# An antibody interface around a loop lysine of biotin carboxyl carrier protein

A lysine projects from a surface loop of the target, the biotin carboxyl carrier protein of acetyl-CoA carboxylase from Lactobacillaceae. This loop and the nearby strands form the site facing a designed antibody Fv. Every effect on binding described here comes from a calculation on a modelled structure, and neither structures nor outcomes are measured.

Target sequence: MQAETLEKIMQAFEDGDTREFELNDGDFHLYLSKNKHVRPKETKVSEAPTMPAAMPTQPAAQSAQPTTHSIMAPLVGTVYLQPKLGAKPYVQVGDQVKVGQVVCVIEAMKMMTEVKSKINGTVKQIAVEDEQLVEVDQPLFEIEPA

Starting Fv: VH: QVQLQQSGAELVKPGASVKLSCKASGYSSARGAIYWVKQRPGQGLEWIGEIIVWLDVTNFNEKFKSKATLTVDKSSSTAYMQLSSLTSEDSAVYYCTRLEKVFYWGQGTLVTVSA VL: DIQMTQSPASLSVSVGETVTITCRASENIGKYLAWYQQKQGKSPQLLVYAASKLADGVPSRFSGSGSGTQYSLKINSLQSEDFGSYYCQHYKGDTSTFGGGTKLEIK

A model of the two together, with the target as the first chain:
Amino acid sequence: MQAETLEKIMQAFEDGDTREFELNDGDFHLYLSKNKHVRPKETKVSEAPTMPAAMPTQPAAQSAQPTTHSIMAPLVGTVYLQPKLGAKPYVQVGDQVKVGQVVCVIEAMKMMTEVKSKINGTVKQIAVEDEQLVEVDQPLFEIEPA
Amino acid sequence: QVQLQQSGAELVKPGASVKLSCKASGYSSARGAIYWVKQRPGQGLEWIGEIIVWLDVTNFNEKFKSKATLTVDKSSSTAYMQLSSLTSEDSAVYYCTRLEKVFYWGQGTLVTVSA
Amino acid sequence: DIQMTQSPASLSVSVGETVTITCRASENIGKYLAWYQQKQGKSPQLLVYAASKLADGVPSRFSGSGSGTQYSLKINSLQSEDFGSYYCQHYKGDTSTFGGGTKLEIK
């Protein structure tokens, strides 16, 4: 991990609204927190088994079989909903989107990764805020298929 | 914290070109944009244009579209503005400013166009 | 392009008074408005960004307000160091425009 890259990560964390950030890169481990009481790191088993859920995760509003398609974060990073501060957002709730259309950008380690819709549809929800730190597989958008 | 260091004062003849620089130091986000601003003596502030660094896209005030060329060297974190076909009306202080969460300003570069 | 109309162009006031400077945008600019103070011979200094957020180190006697097309900078209990020029700036979309400025002078 280069010192300049680490400095930029720390600055991005300090400038953002994220209260905790954790990164593991080989033997390197970074934990950043704005909380007054840092939680102890628990010893983890390799992976938690999939527990049988006593309650299904089905939303109570399932009535018509159509579900939204979630666009997930492909990597950990800072999400940008617009190409620069003040510009028109890539998409807004109610917009039609097409396959391959850029819906946001995620910055990690000074690299910008475009996030594109995999379906045609309508943006029903934007589940993140501009400049929010996101995790892998975090929902970013809910798209109603065309 | 971003700091912007601009190149030194320029004394140039009418009809010449000048290239001004604006070097960023400290932390800066990849999404940042660089604005250039003109101020003639005793006058207000005029927005010249912008370069969106990560896209390498420029937008201009129409008044300056044929006067100014904006570029960026990402490896040195330096933005440039070239002013062409200089006249006495181009004599001004030129500022760069970087928009991230807030605006960070350079110290300004005085350009004097004199025969 | 979005035009910014700033008023008044100049203002003569005494220390301790309350001052309000306004900017009107030709179209909705949302929160994308900044206010600056400029002393003669110096770079502009950011006072307010995002219409109402005070920049670091700016005294609390300064405040910004407004939305849509109408914005104000208010200076309570004017101090001798507050004299100078003031500018608004919009930064919405792919252009930016400064207001014409307000020169604040001692009465």

Numbering runs sequentially along each chain rather than following an antibody scheme. Each mutant is made from, and compared with, the template, meaning the best design so far.

## The heavy-chain loops around target Lys84 and Leu85

The heavy-chain A33W mutant underperforms the starting design in silico by a wide margin. Heavy-chain Ala33, in CDR-H1, rests against target Lys84, whereas tryptophan leaves the complex without a reliable predicted arrangement. The indole probably needs more room than the space beside the lysine allows.

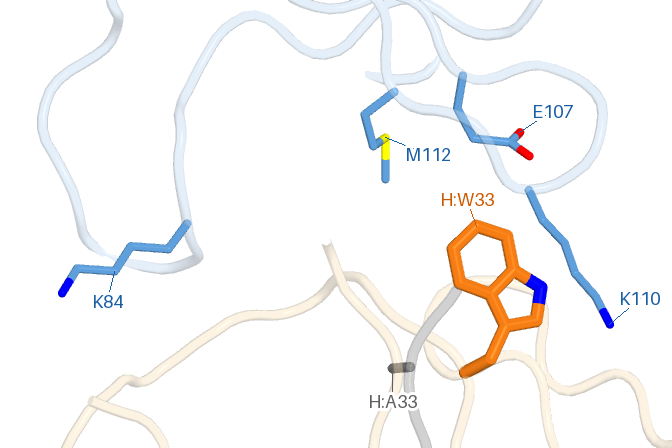
Heavy-chain A33W, with the old side chain in gray, the new one in orange, and target Lys84, Glu107, Lys110 and Met112 in blue. The close-ups each come from a single predicted structure, whose polar contacts are dashed; the text goes by what most predictions agree on, which may be fewer bonds.

Heavy-chain Y27D performs about level with the template. The original CDR-H1 tyrosine has no consistent partner on the target. Aspartate grazes target Lys110, and heavy-chain Ala30 gains contact with the same lysine, but the opposite charges form no salt bridge. The swap is not kept.

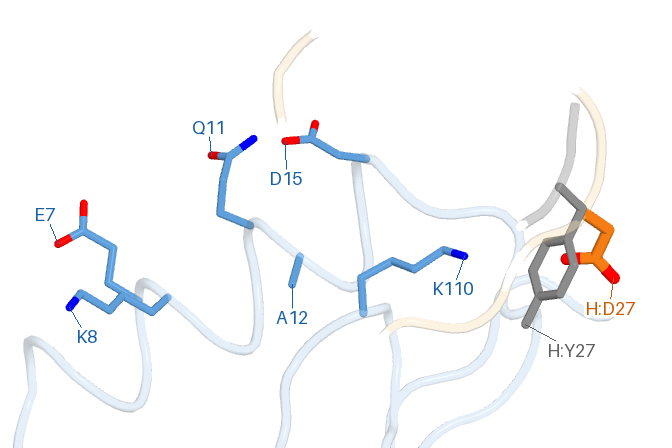
Heavy-chain Y27D with target Lys110 and residues including Lys8, Gln11 and Asp15.

Heavy-chain E100D leaves computed performance essentially unchanged and is set aside. Both acids only brush target Leu85 from CDR-H3, so shortening the side chain seems to alter little that the target encounters.

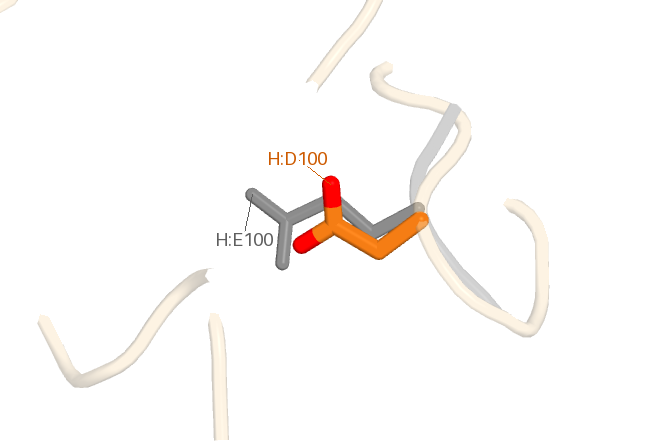
Heavy-chain E100D, with no target residue near enough to draw.

## The flanks of the target loop

With light-chain Y32K, the design underperforms severely in silico. Light-chain Tyr32, in CDR-L1, lies against target Leu85 and Gly86, and the lysine mutant cannot be placed with confidence. A flexible, charged chain is plausibly a poor substitute for a broad ring over this leucine and its neighboring backbone.

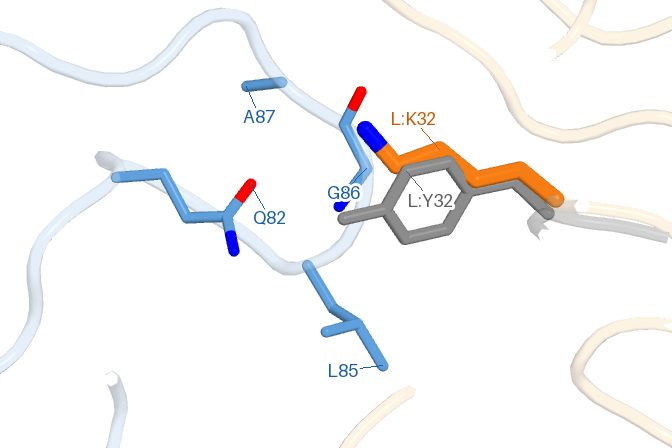
Light-chain Y32K laid onto the earlier pose, with target Gln82, Leu85, Gly86 and Ala87.

Heavy-chain R31D also greatly underperforms the template. The CDR-H1 arginine contacts target Tyr80, Pro83 and Lys84, hydrogen-bonds to the Gln82 backbone, and forms salt bridges with Asp130 and Glu131. Aspartate yields no dependable model of the complex. It is likely too short to fill this space, and its charge may repel the two target acids.

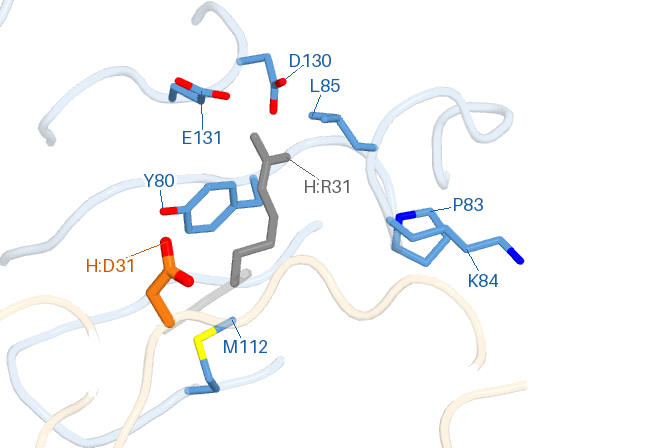
Heavy-chain R31D among target residues including Tyr80, Pro83, Lys84, Asp130 and Glu131.

The heavy-chain A33S mutant outperforms the template in silico and takes its place. Serine touches target Lys84 more lightly than alanine does, while heavy-chain Trp54 gains packing against target Pro83. Together with the tryptophan result, this suggests that position 33 suits a small residue, with serine perhaps letting its neighbors settle more favorably.

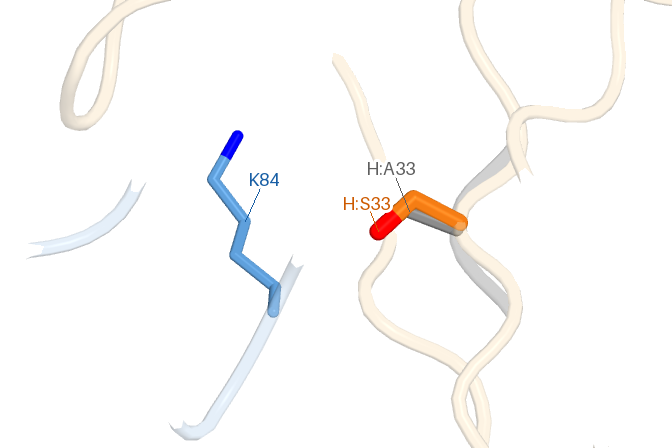
Heavy-chain A33S beside target Lys84, with the old binder laid onto the new pose.

## CDR-H2 and the CDR3 loops

Heavy-chain W54M underperforms the new template in silico. The CDR-H2 tryptophan covers target Pro83, Val105 and Met112 and hydrogen-bonds to the Pro83 backbone. Methionine retains only the contacts with Val105 and Met112. Heavy-chain Ile52 and Leu55 now meet target Pro83, and heavy-chain Ser33 meets target Lys84, but these gains apparently cannot replace the indole and its hydrogen bond.

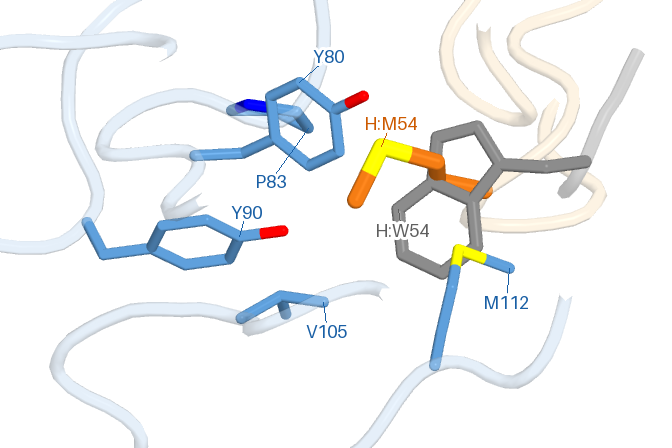
Heavy-chain W54M with target Tyr80, Pro83, Tyr90, Val105 and Met112.

The heavy-chain K101H swap underperforms as well. At this CDR-H3 position, lysine and histidine both make only glancing contact with target Leu85 and Glu131, so the contacts do not explain the decline.

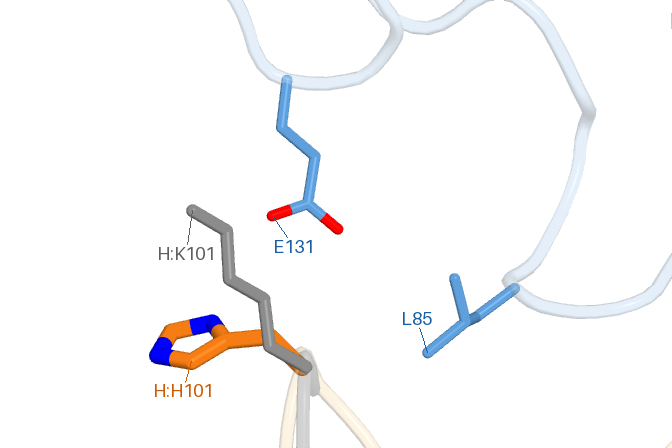
Heavy-chain K101H near target Leu85 and Glu131.

Light-chain G93L underperforms heavily in silico. The backbone of this CDR-L3 glycine hydrogen-bonds to target Lys84 and to the backbone of Gly86. With leucine, no trustworthy pose emerges. Such a close approach may depend on having no side chain, or on a backbone conformation that glycine adopts easily.

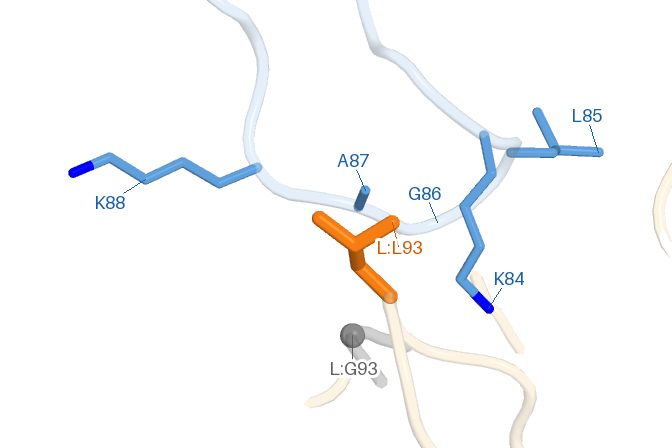
Light-chain G93L laid onto the earlier pose, with the target stretch from Lys84 to Lys88.

## The surface around target Pro83, Leu85 and Met112

Heavy-chain R31Y outperforms the template in silico and is carried forward alongside A33S. Tyrosine gives up the arginine's salt bridges to target Asp130 and Glu131 but preserves the contacts with Tyr80, Pro83 and Lys84 and the bond to the Gln82 backbone. It adds packing against target Gln82 and Met112, plus hydrogen bonds to the Gln82 side chain and Leu85 backbone. Heavy-chain Trp54 also reaches target Glu114. Positive charge thus appears dispensable at position 31. What arginine and tyrosine share, and aspartate lacks, is the size to pack widely while donating hydrogen bonds.

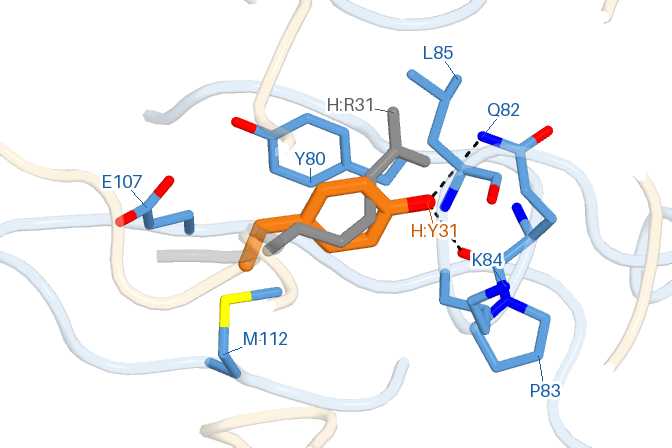
Heavy-chain R31Y among target residues including Tyr80, Gln82, Pro83, Lys84, Leu85 and Met112.

On this template, heavy-chain W54F underperforms by a large margin. Phenylalanine still meets target Val105, Met112 and Glu114 but loses both the packing and the backbone hydrogen bond at Pro83. A bond gained between heavy-chain Tyr35 and target Lys84 does not compensate. Like methionine, phenylalanine lacks the indole NH, which suggests that hydrophobic bulk alone is insufficient here.

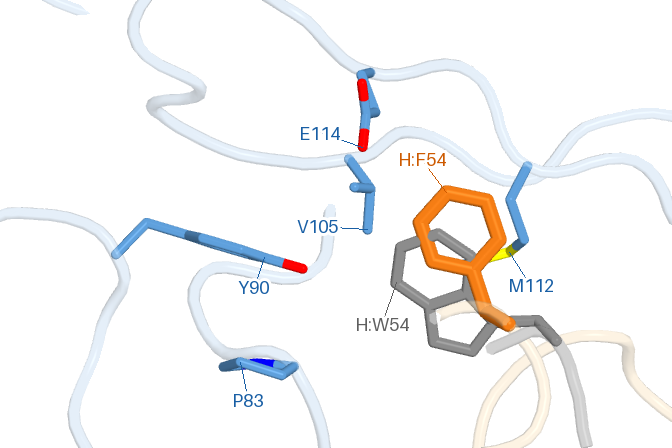
Heavy-chain W54F with target Pro83, Tyr90, Val105, Met112 and Glu114.

The heavy-chain L99M mutant roughly matches the template in silico. Either CDR-H3 side chain sits against target Leu85, and an added contact from light-chain Tyr91 to that leucine brings no clear benefit. The position seems to accept either medium-sized nonpolar residue, and leucine stays.

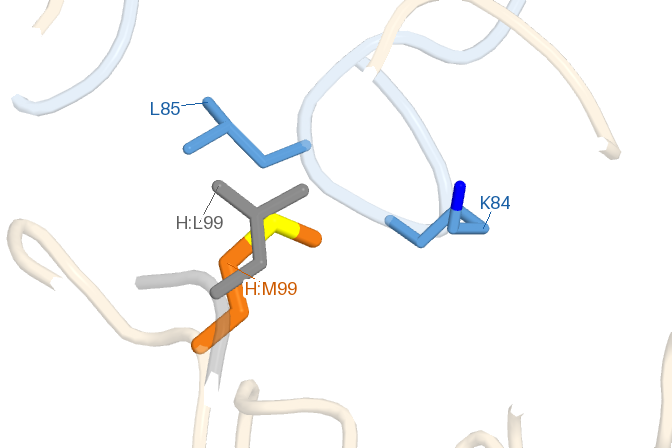
Heavy-chain L99M beside target Lys84 and Leu85.

## Heavy-chain neighbors of target Glu107, Lys84 and Lys110

In silico, heavy-chain S29F underperforms the template. The CDR-H1 serine hydrogen-bonds to Glu107 on a target strand, whereas phenylalanine finds no lasting contact. The backbone bond from heavy-chain Ala30 to the same glutamate also disappears. Replacing the small hydroxyl side chain with a ring therefore seems to cost the acid both partners.

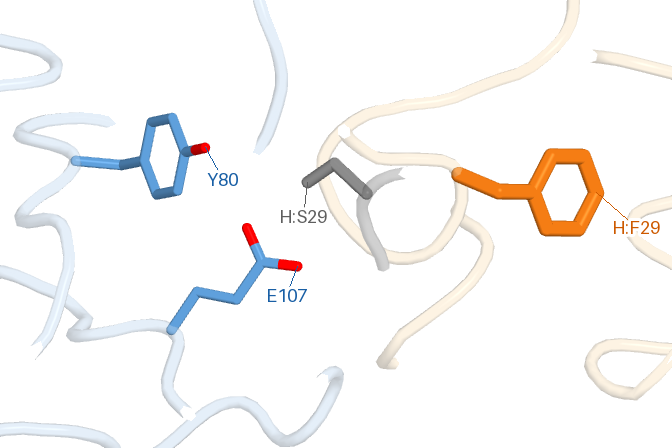
Heavy-chain S29F with target Tyr80 and Glu107.

Heavy-chain Y35W underperforms drastically. This CDR-H1 tyrosine hydrogen-bonds to target Lys84 in the starting design but only skims it in the current template. Even so, tryptophan leaves the predicted placement uncertain, possibly because the larger ring crowds the lysine or the surrounding antibody loops.

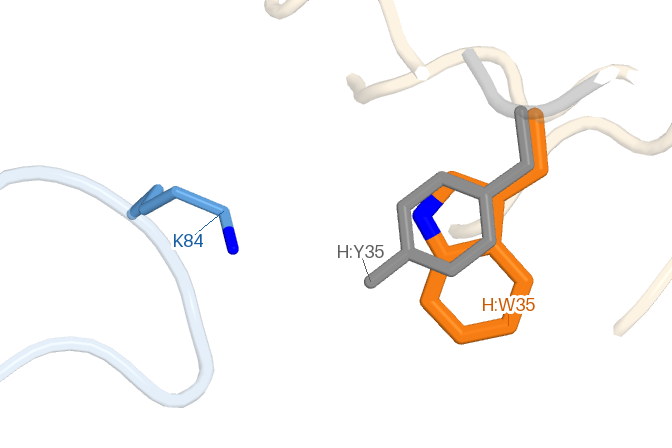
Heavy-chain Y35W laid onto the earlier pose, beside target Lys84.

The heavy-chain I52A swap underperforms sharply in silico. The CDR-H2 isoleucine lies against target Lys84, while alanine holds no steady contact. The pose shifts, heavy-chain Trp54 loses its packing on target Glu114, and light-chain Tyr32 loses its packing on target Leu85. The branched side chain may therefore brace the whole interface by supporting the lysine.

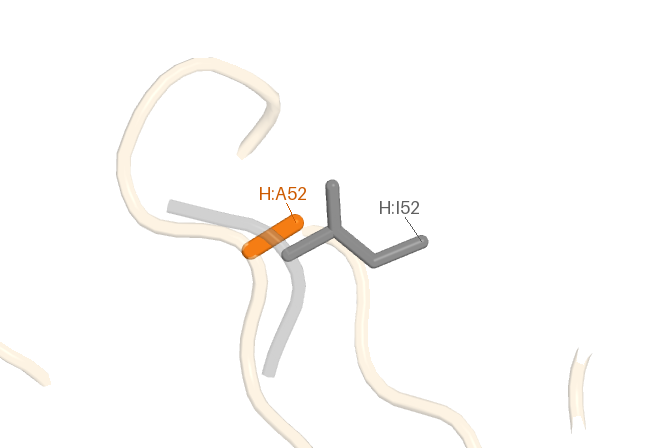
Heavy-chain I52A, with the old binder laid onto the new pose and no target residue near enough to draw.

Heavy-chain S28T outperforms the template in silico and is retained. Serine and threonine alike make only faint contact with target Lys110, but heavy-chain Ala30 gains packing against target Glu107. The added methyl group may help indirectly by shaping CDR-H1, although the contacts do not establish this.

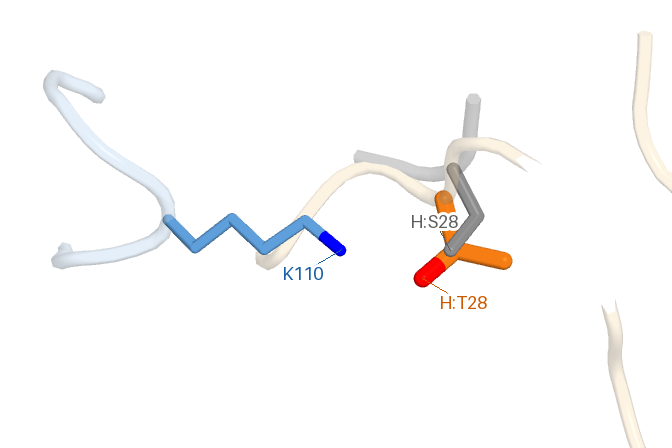
Heavy-chain S28T beside target Lys110.

## The assembled interface

The best design carries heavy-chain S28T, R31Y and A33S, with the light chain unchanged. It far outperforms the starting design in silico, though its interface is predicted with only moderate confidence.

Final Fv: VH: QVQLQQSGAELVKPGASVKLSCKASGYTSAYGSIYWVKQRPGQGLEWIGEIIVWLDVTNFNEKFKSKATLTVDKSSSTAYMQLSSLTSEDSAVYYCTRLEKVFYWGQGTLVTVSA VL: DIQMTQSPASLSVSVGETVTITCRASENIGKYLAWYQQKQGKSPQLLVYAASKLADGVPSRFSGSGSGTQYSLKINSLQSEDFGSYYCQHYKGDTSTFGGGTKLEIK

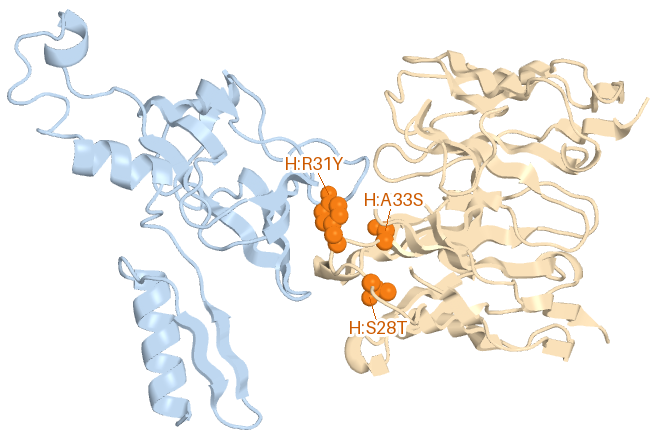
The final complex, with the target in pale blue, the binder in pale orange, and side chains that differ from the start as orange spheres.

The predictions favor a binder that encloses the target loop from Gln82 to Gly86 and hydrogen-bonds to its backbone. Heavy-chain Tyr31 and Trp54 do this with broad rings that bear a donor, and light-chain Gly93 does so with its own backbone. Target Lys84 is met by nonpolar bulk at heavy-chain Ile52 and by a salt bridge from heavy-chain Glu50, which no mutant tests. Target Leu85 suits the ring of light-chain Tyr32 and either leucine or methionine at heavy-chain position 99. Elsewhere in the heavy chain, the models prefer threonine at 28, serine at 29 facing target Glu107, a small serine at 33, and lysine over histidine at 101.

The same predictions argue against added bulk at heavy-chain positions 29, 33 and 35 or light-chain position 93. They also disfavor aspartate at heavy-chain position 31, lysine at light-chain position 32, trimming heavy-chain Ile52, and replacing heavy-chain Trp54 with a side chain that packs but cannot donate a hydrogen bond.